Substitutions in a minibinder against a Planktothrix HPt domain-containing protein

The target is an HPt domain-containing protein from Planktothrix.

Target sequence: MNILSIPILPVNLERLNRLLKGNFPLQQKLLYLFLKQAEIRIQSLRQGIINGDFISIKEQAHALRGSSATAAILMIPEIAKQLEDLAETENLEGAMELVEKLEQCLIRVQLFVQEGILSESTI

Starting binder sequence: SQEELMKVYKEFLNEVIEGFKEVVQLYKKAVKTKDDAEAERLMQEGEELGEKLVAEAKDYESKHNLPFNLQDLYNSLGTKIEQLIKARKAQ

Co-folded model of the target and the binder:
Amino acid sequence: MNILSIPILPVNLERLNRLLKGNFPLQQKLLYLFLKQAEIRIQSLRQGIINGDFISIKEQAHALRGSSATAAILMIPEIAKQLEDLAETENLEGAMELVEKLEQCLIRVQLFVQEGILSESTI
Amino acid sequence: SQEELMKVYKEFLNEVIEGFKEVVQLYKKAVKTKDDAEAERLMQEGEELGEKLVAEAKDYESKHNLPFNLQDLYNSLGTKIEQLIKARKAQ
């Protein structure tokens, strides 16, 4: 399935609103912290794939899966799980394509955050 | 490379977002000023800049296979502009 054909929203907004009680500044802070950390982890995943470092790939993918699930991100947890499984079986075929999909998903999360700023900012 | 292409698209997205923030700032200044002539000038400037930036972004979209869709961003800009116009008129 092409990840770009999945629902427009990269975040389960209902769950995020429930978790944070509609606190928009806290929601923005959570998503910005997630984006910052995820960018670092994706670079580590790329390097681990280049080096064939299965332990590093597994650890970074597991952490990304957990942090993305906590931030109510819809598609990244599943992609991270696939990377974790590839590292577990020591078969990195398709791993770099999964990293590229993660990067595309992060851009969509960034767009979602910026759309929220445009819609919800104070006068 | 794919990494380089994603970097270019991210830069494009950042430029679009910064431009739309500039448009919103013009309308916000129009809401804050007590000078009706200045407010009208600012809203006219915002309308012209917004139309230009949306047209440029749509042109870029027509020439590239972006991994994201900008329609919701265009809609959000329009909604925010209308909110600010209504806020000014309610004063």

All structures and effects on binding described here are computed predictions, presumably reasonable but not measured.

1. Q: What does K10→Y/S76→H/K80→Q do to the starting binder, our first parent? A: Predicted affinity decreases. The mutant gives up a positive charge on each of helices 1 and 3 and gains two rings. Neither it nor the parent can be placed reliably on the target, so no contact explains the loss.

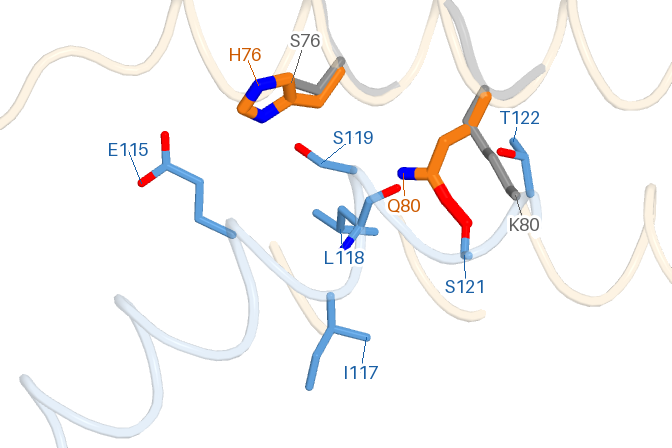
K80→Q and S76→H near target E115, L118 and S119, with the parent overlaid on the mutant's pose, old side chains gray, new ones orange and target residues blue. Dashes in these pictures mark polar contacts in a single prediction; the text goes by what most predictions agree on, which may be fewer bonds.

2. Q: How does the parent respond to K28→R/P67→D/L73→A? A: It loses predicted affinity. Arginine keeps the charge on helix 1, a loop trades rigid proline for an acid, and helix 3 loses hydrophobic bulk. With the binding mode uncertain, the cause remains open.

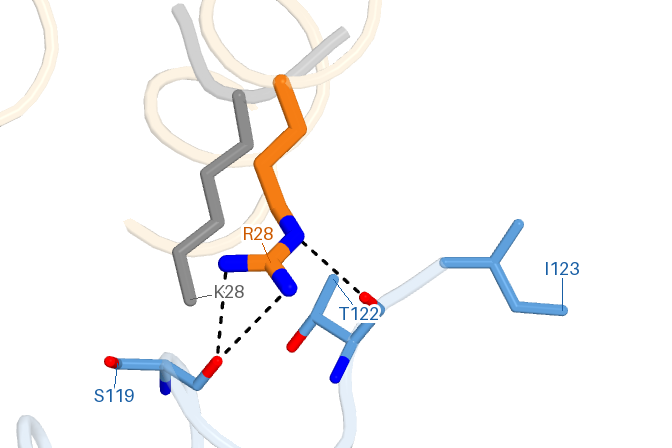
K28→R with target S119, T122 and I123, the parent overlaid on the mutant's pose.

3. Q: What follows from M6→S/L73→F/K80→L? A: A decrease in predicted affinity. Helix 1 becomes more polar and helix 3 gains nonpolar surface, but this redistribution yields no dependable complex to interpret.

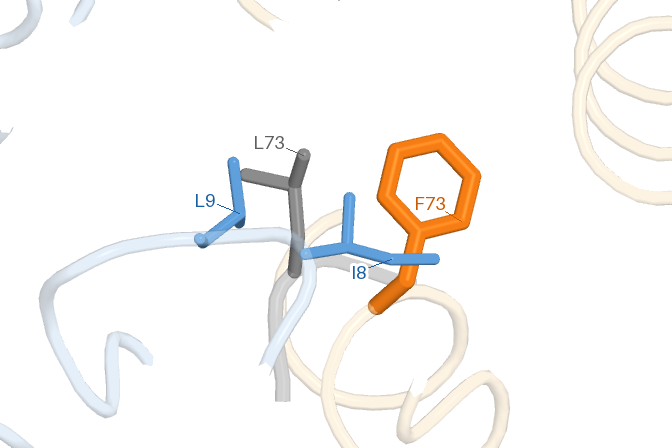
L73→F with target I8 and L9, the parent overlaid on the mutant's pose.

4. Q: And K21→H/L70→I/L84→V? A: Predicted affinity falls. Histidine replaces a lysine on helix 1, while leucines in the loop and helix 3 become beta-branched residues. Where the binder sits is still unresolved.

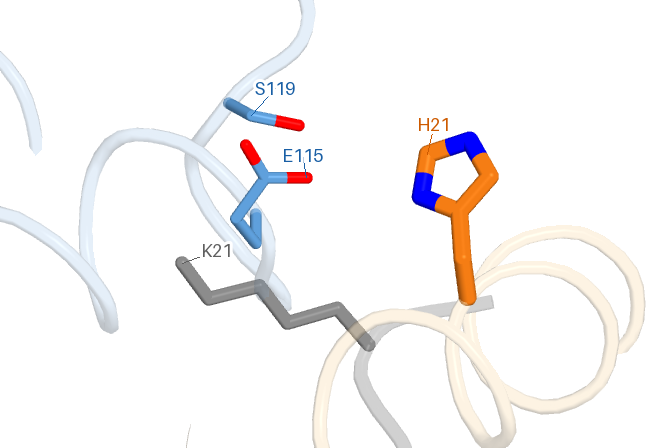
K21→H with target E115 and S119, the parent overlaid on the mutant's pose.

5. Q: What should we expect of K10→E/P67→G/T79→F? A: Lower predicted affinity. The mutant reverses a charge on helix 1, makes the loop more flexible and adds a ring to helix 3. No trustworthy contacts tell us which matters.

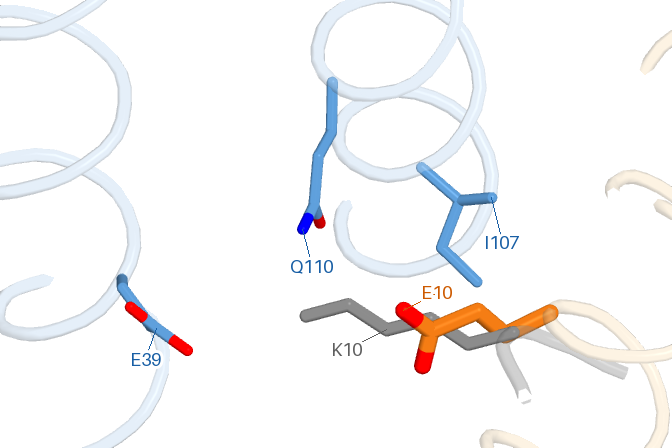
K10→E with target E39, I107 and Q110.

6. Q: How does V31→Y/N69→I/K80→F fare? A: Its predicted affinity decreases. Helices 1 and 3 each gain an aromatic ring and the loop gains a hydrophobic residue, yet the binder finds no definite position on the target.

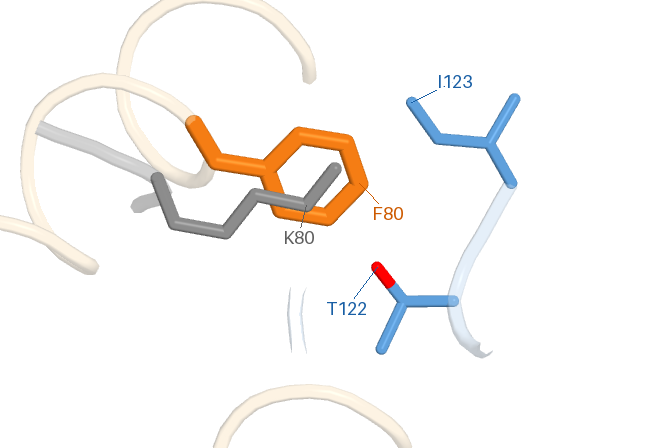
K80→F with target T122 and I123, the parent overlaid on the mutant's pose.

7. Q: What does the single substitution L70→D do? A: It decreases predicted affinity, so the starting binder remains the parent. A charge in place of this loop leucine might disturb the binder's own packing, though there are no reliable contacts to support an explanation.

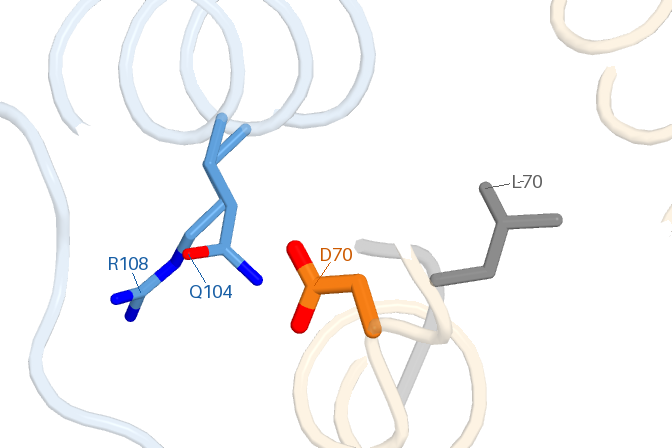
L70→D with target Q104 and R108, the parent overlaid on the mutant's pose.

8. Q: Where does Q2→E/K28→E/L73→V take us? A: To a lower predicted affinity. Helix 1 grows more acidic and a hydrophobic side chain on helix 3 shortens. The complex is again too uncertain to show why this hurts.

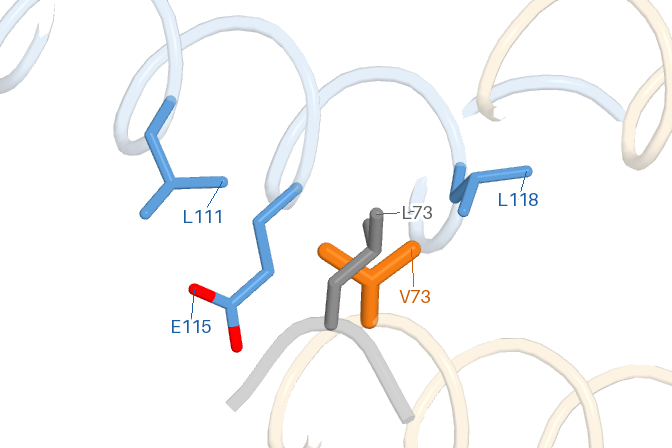
L73→V with target L111, E115 and L118.

9. Q: What does the single substitution I17→F do? A: Predicted affinity increases greatly, and this mutant becomes the parent. The binder now takes a well-defined position, with F17 on helix 1 resting against target Q114 and I117. The broad, flat ring plausibly reaches across the glutamine and isoleucine in a way that the shorter, branched I17 cannot. Because nothing else changes, the gain belongs to this substitution.

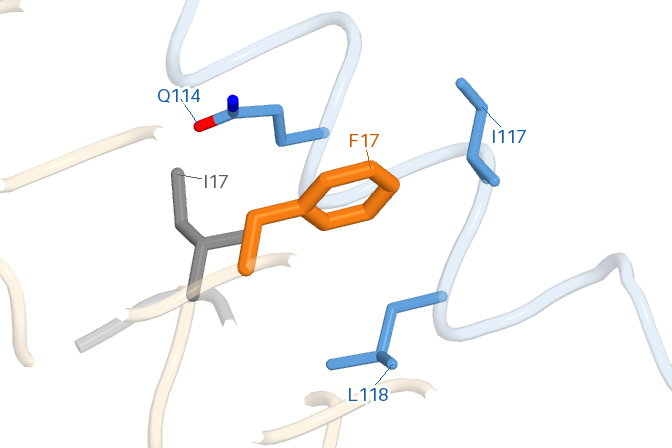
I17→F with target Q114, I117 and L118.

10. Q: How does this parent take K10→R/L13→T/L73→F? A: Predicted affinity decreases sharply, and the defined binding mode is lost. In the parent, K10 forms a salt bridge with target E39 and lies against target I107. L13, also on helix 1, meets target Q110 and L111, while L73 on helix 3 meets target L111 and E115. Arginine keeps the charge but alters its geometry, threonine is more polar and less suited to a helix, and phenylalanine needs more room. Any of these could be responsible.

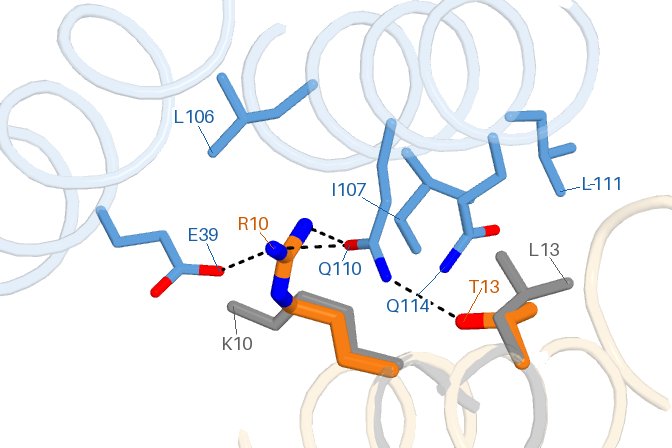
K10→R and L13→T with target E39, I107, Q110 and L111.

11. Q: What about L73→H/S76→Y/K80→N, all on helix 3? A: There is a large decrease in predicted affinity, with no reliable placement. The parent's S76 and K80 only graze the region around target L118 and S119, whereas L73 sits firmly against target L111 and E115. A polar histidine may spoil that contact, or tyrosine may be too large for the space at 76.

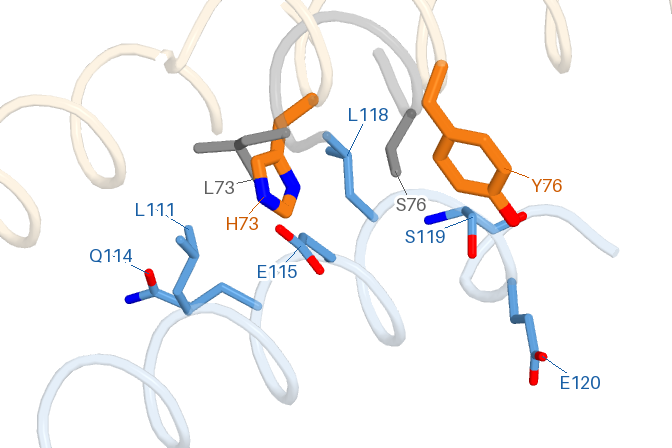
L73→H and S76→Y with target L111, E115, L118 and S119, the mutant overlaid on the parent's pose.

12. Q: What happens with F17→L/K28→Q/S76→N? A: Predicted affinity drops steeply, and the binder's position becomes uncertain. In the parent, K28 has no lasting contact with the target and S76 only a marginal one, so suspicion falls on removing the F17 ring from target Q114 and I117. Leucine is hydrophobic too, which suggests that size and shape matter here, although the other substitutions may contribute.

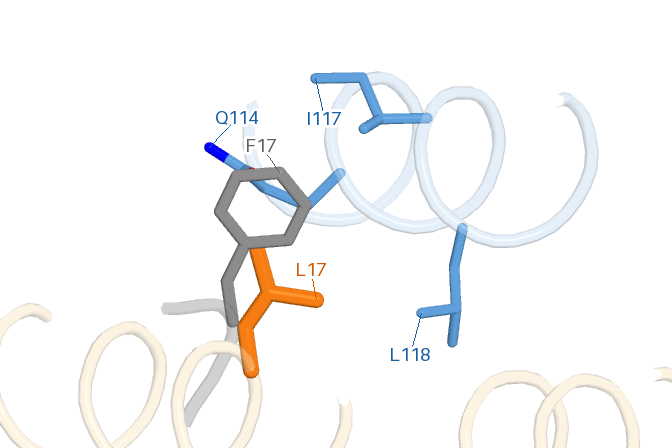
F17→L with target Q114, I117 and L118.

13. Q: What comes of K29→E/S76→A/K89→E? A: Predicted affinity increases, and all three substitutions pass into the new parent. The contacts do not explain the gain: binder positions 29 and 89 make no steady contact before or after, and A76 brushes target E115, L118 and S119 just as serine does. Alanine may stabilize helix 3, or the charge reversals may act indirectly, but their effects cannot be separated.

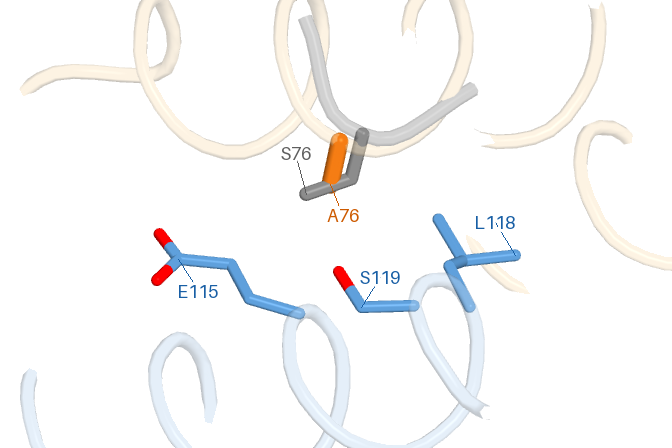
S76→A with target E115, L118 and S119.

14. Q: How does Q2→M/L73→Y/A87→L compare with this parent? A: Predicted affinity decreases. Binder positions 2 and 87 keep their partners, target E100 and I123. Y73 retains target E115 and L118 but exchanges L111 for Q114. Elsewhere, binder A76 and L77 gain packing against target L118, F17 trades target I117 for L111, L13 leaves target L111, and N14 loses its hydrogen bond to target Q114. The bulkier tyrosine may shift the interface, with the new contacts failing to repay those lost.

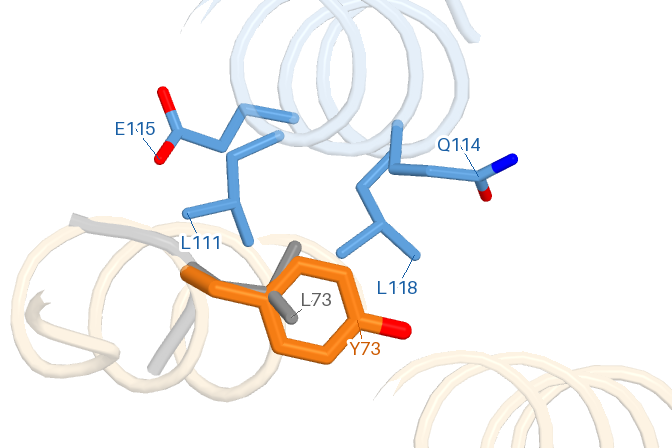
L73→Y with target L111, Q114, E115 and L118.

15. Q: What is the effect of M6→F/F20→W/A87→P? A: A large loss of predicted affinity, leaving no dependable complex. In the parent, M6 lies against target E103 and I107, F20 against target L118, and A87 against target I123. The larger side chains on helix 1 may not fit those sites, and proline, which lacks a backbone hydrogen-bond donor, may distort the end of helix 3.

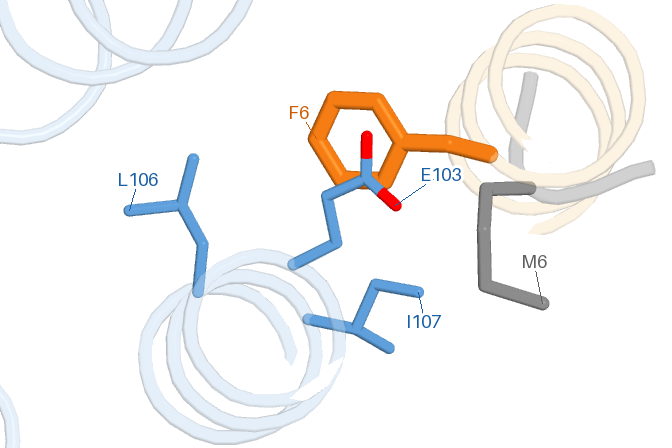
M6→F with target E103, L106 and I107.

16. Q: And Q2→E/N14→G/F17→I, all on helix 1? A: Predicted affinity decreases greatly, and the binding mode is no longer clear. The parent's Q2 touches target E100, so a glutamate there could be repelled. Glycine removes the N14 amide that hydrogen-bonds to target Q110 and Q114, and may loosen the helix. Isoleucine at 17 undoes the substitution that first settled the binder on the target, making it a likely contributor.

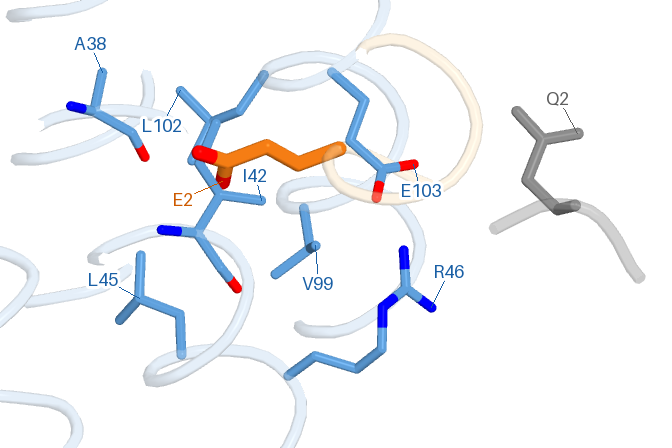
Q2→E with target I42, R46, V99 and E103, the mutant overlaid on the parent's pose.

17. Q: What if the combination is N14→G/F17→I/A87→L? A: Again predicted affinity falls far, with no reliable placement. Binder Q2 is intact, so a charge there is not needed for such a loss. L87, at the position facing target I123, is compatible with a defined complex in mutant 14. The likeliest cause is therefore the shared pair of substitutions, which removes both the amide and the ring beside target Q114.

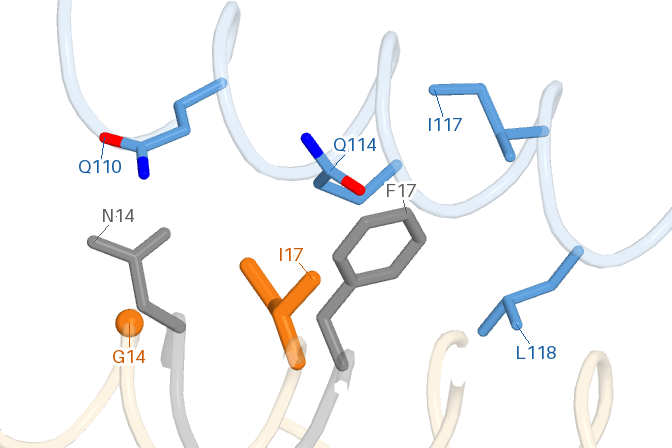
F17→I and N14→G with target Q110, Q114, I117 and L118.

18. Q: What does Q2→N/Y9→F/L13→A do on helix 1? A: It increases predicted affinity, and the mutant becomes the parent. Y9 has no persistent target contact, but F9, lacking the hydroxyl, settles against target I107 and L111. The shorter N2 only skims target E100, and A13 gives up leucine's packing on target L111 for light contact with Q110, L111 and Q114. Binder M6 and F68 pick up target Q104 as P67 leaves it, and F68 loses target L111. Trimming position 13 may make room for F9 on this hydrophobic patch, though no substitution is tested alone.

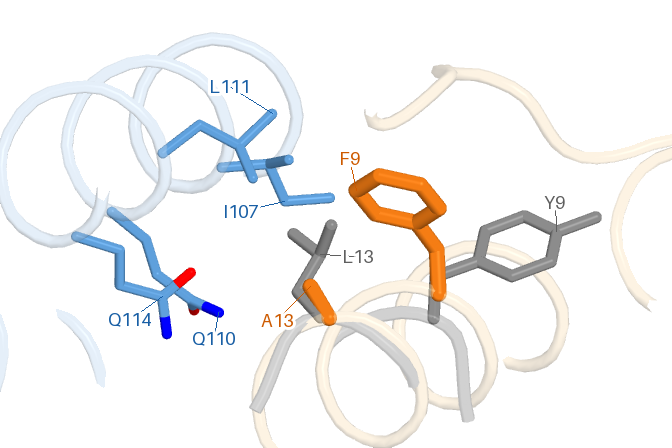
L13→A and Y9→F with target I107, Q110, L111 and Q114.

19. Q: What does D72→P/L73→Y/A76→M do on helix 3? A: Predicted affinity decreases sharply, and the binder loses its defined position. The parent's D72 lies close to the like charge of target E115, but proline may damage the helix while removing that repulsion. Tyrosine may crowd the site where L73 meets target Q114, E115 and L118, and methionine may not fit where A76 lightly touches target E115, L118 and S119.

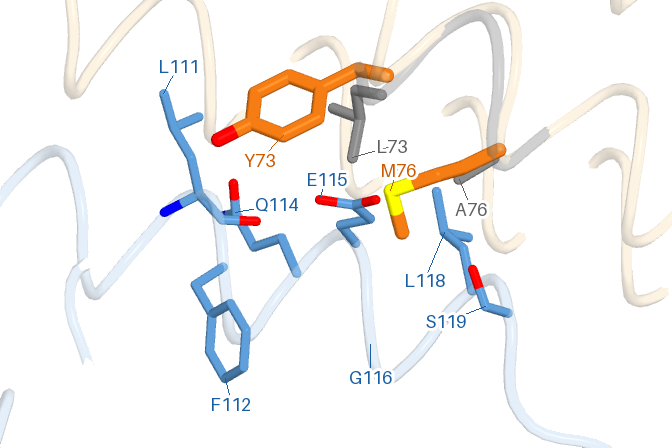
L73→Y and A76→M with target Q114, E115, L118 and S119, the mutant overlaid on the parent's pose.

The best design overall is mutant 18, with a far higher predicted affinity than the starting binder and a confidently modelled interface. It carries Q2→N/Y9→F/L13→A/I17→F/K29→E/S76→A/K89→E.

Final binder sequence: SNEELMKVFKEFANEVFEGFKEVVQLYKEAVKTKDDAEAERLMQEGEELGEKLVAEAKDYESKHNLPFNLQDLYNALGTKIEQLIKAREAQ

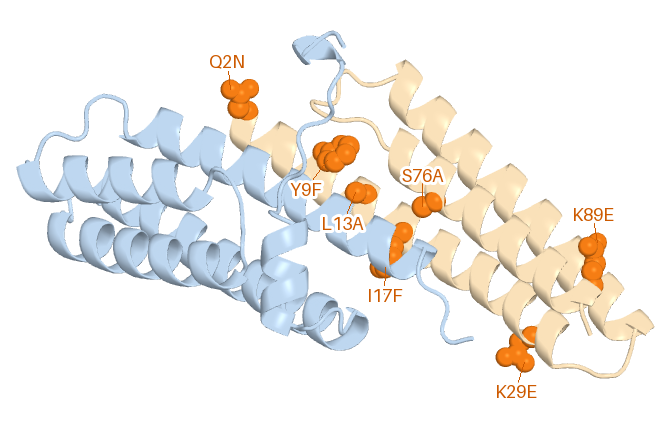
The whole final complex, with the target pale blue, the binder pale orange and side chains that differ from the start as orange spheres.

What, then, does this target want from a binder? The predictions favor hydrophobic cover for the helical stripe formed by target I107, L111, I117 and L118. The clearest preference is for phenylalanine at binder position 17, against target Q114, I117 and L118, the only gain traced to a single substitution. Around it, binder F9 covers target I107 and L111, F20 meets target L118, and L73 meets target Q114, E115 and L118. Binder M6 and the loop residue F68 extend the packing over target Q104 and I107.

Polar partners line this patch in the favored design. Binder N14 hydrogen-bonds to target Q110 and Q114, and E3 forms a salt bridge with target R46. Long lysine chains also serve: K10 rests on target I107, and K80 lies on target L118 while hydrogen-bonding to the backbone of target E120. Small alanines suit binder positions 13 and 76, although both arrive with other substitutions.

The predictions disfavor aspartate at binder position 70, along with mutants that put an aliphatic residue at 17, remove the amide at 14, replace L73, enlarge positions 6, 20 or 76, or bring proline into helix 3. Most of these warnings come from combined substitutions, so they are less certain than the preference for F17.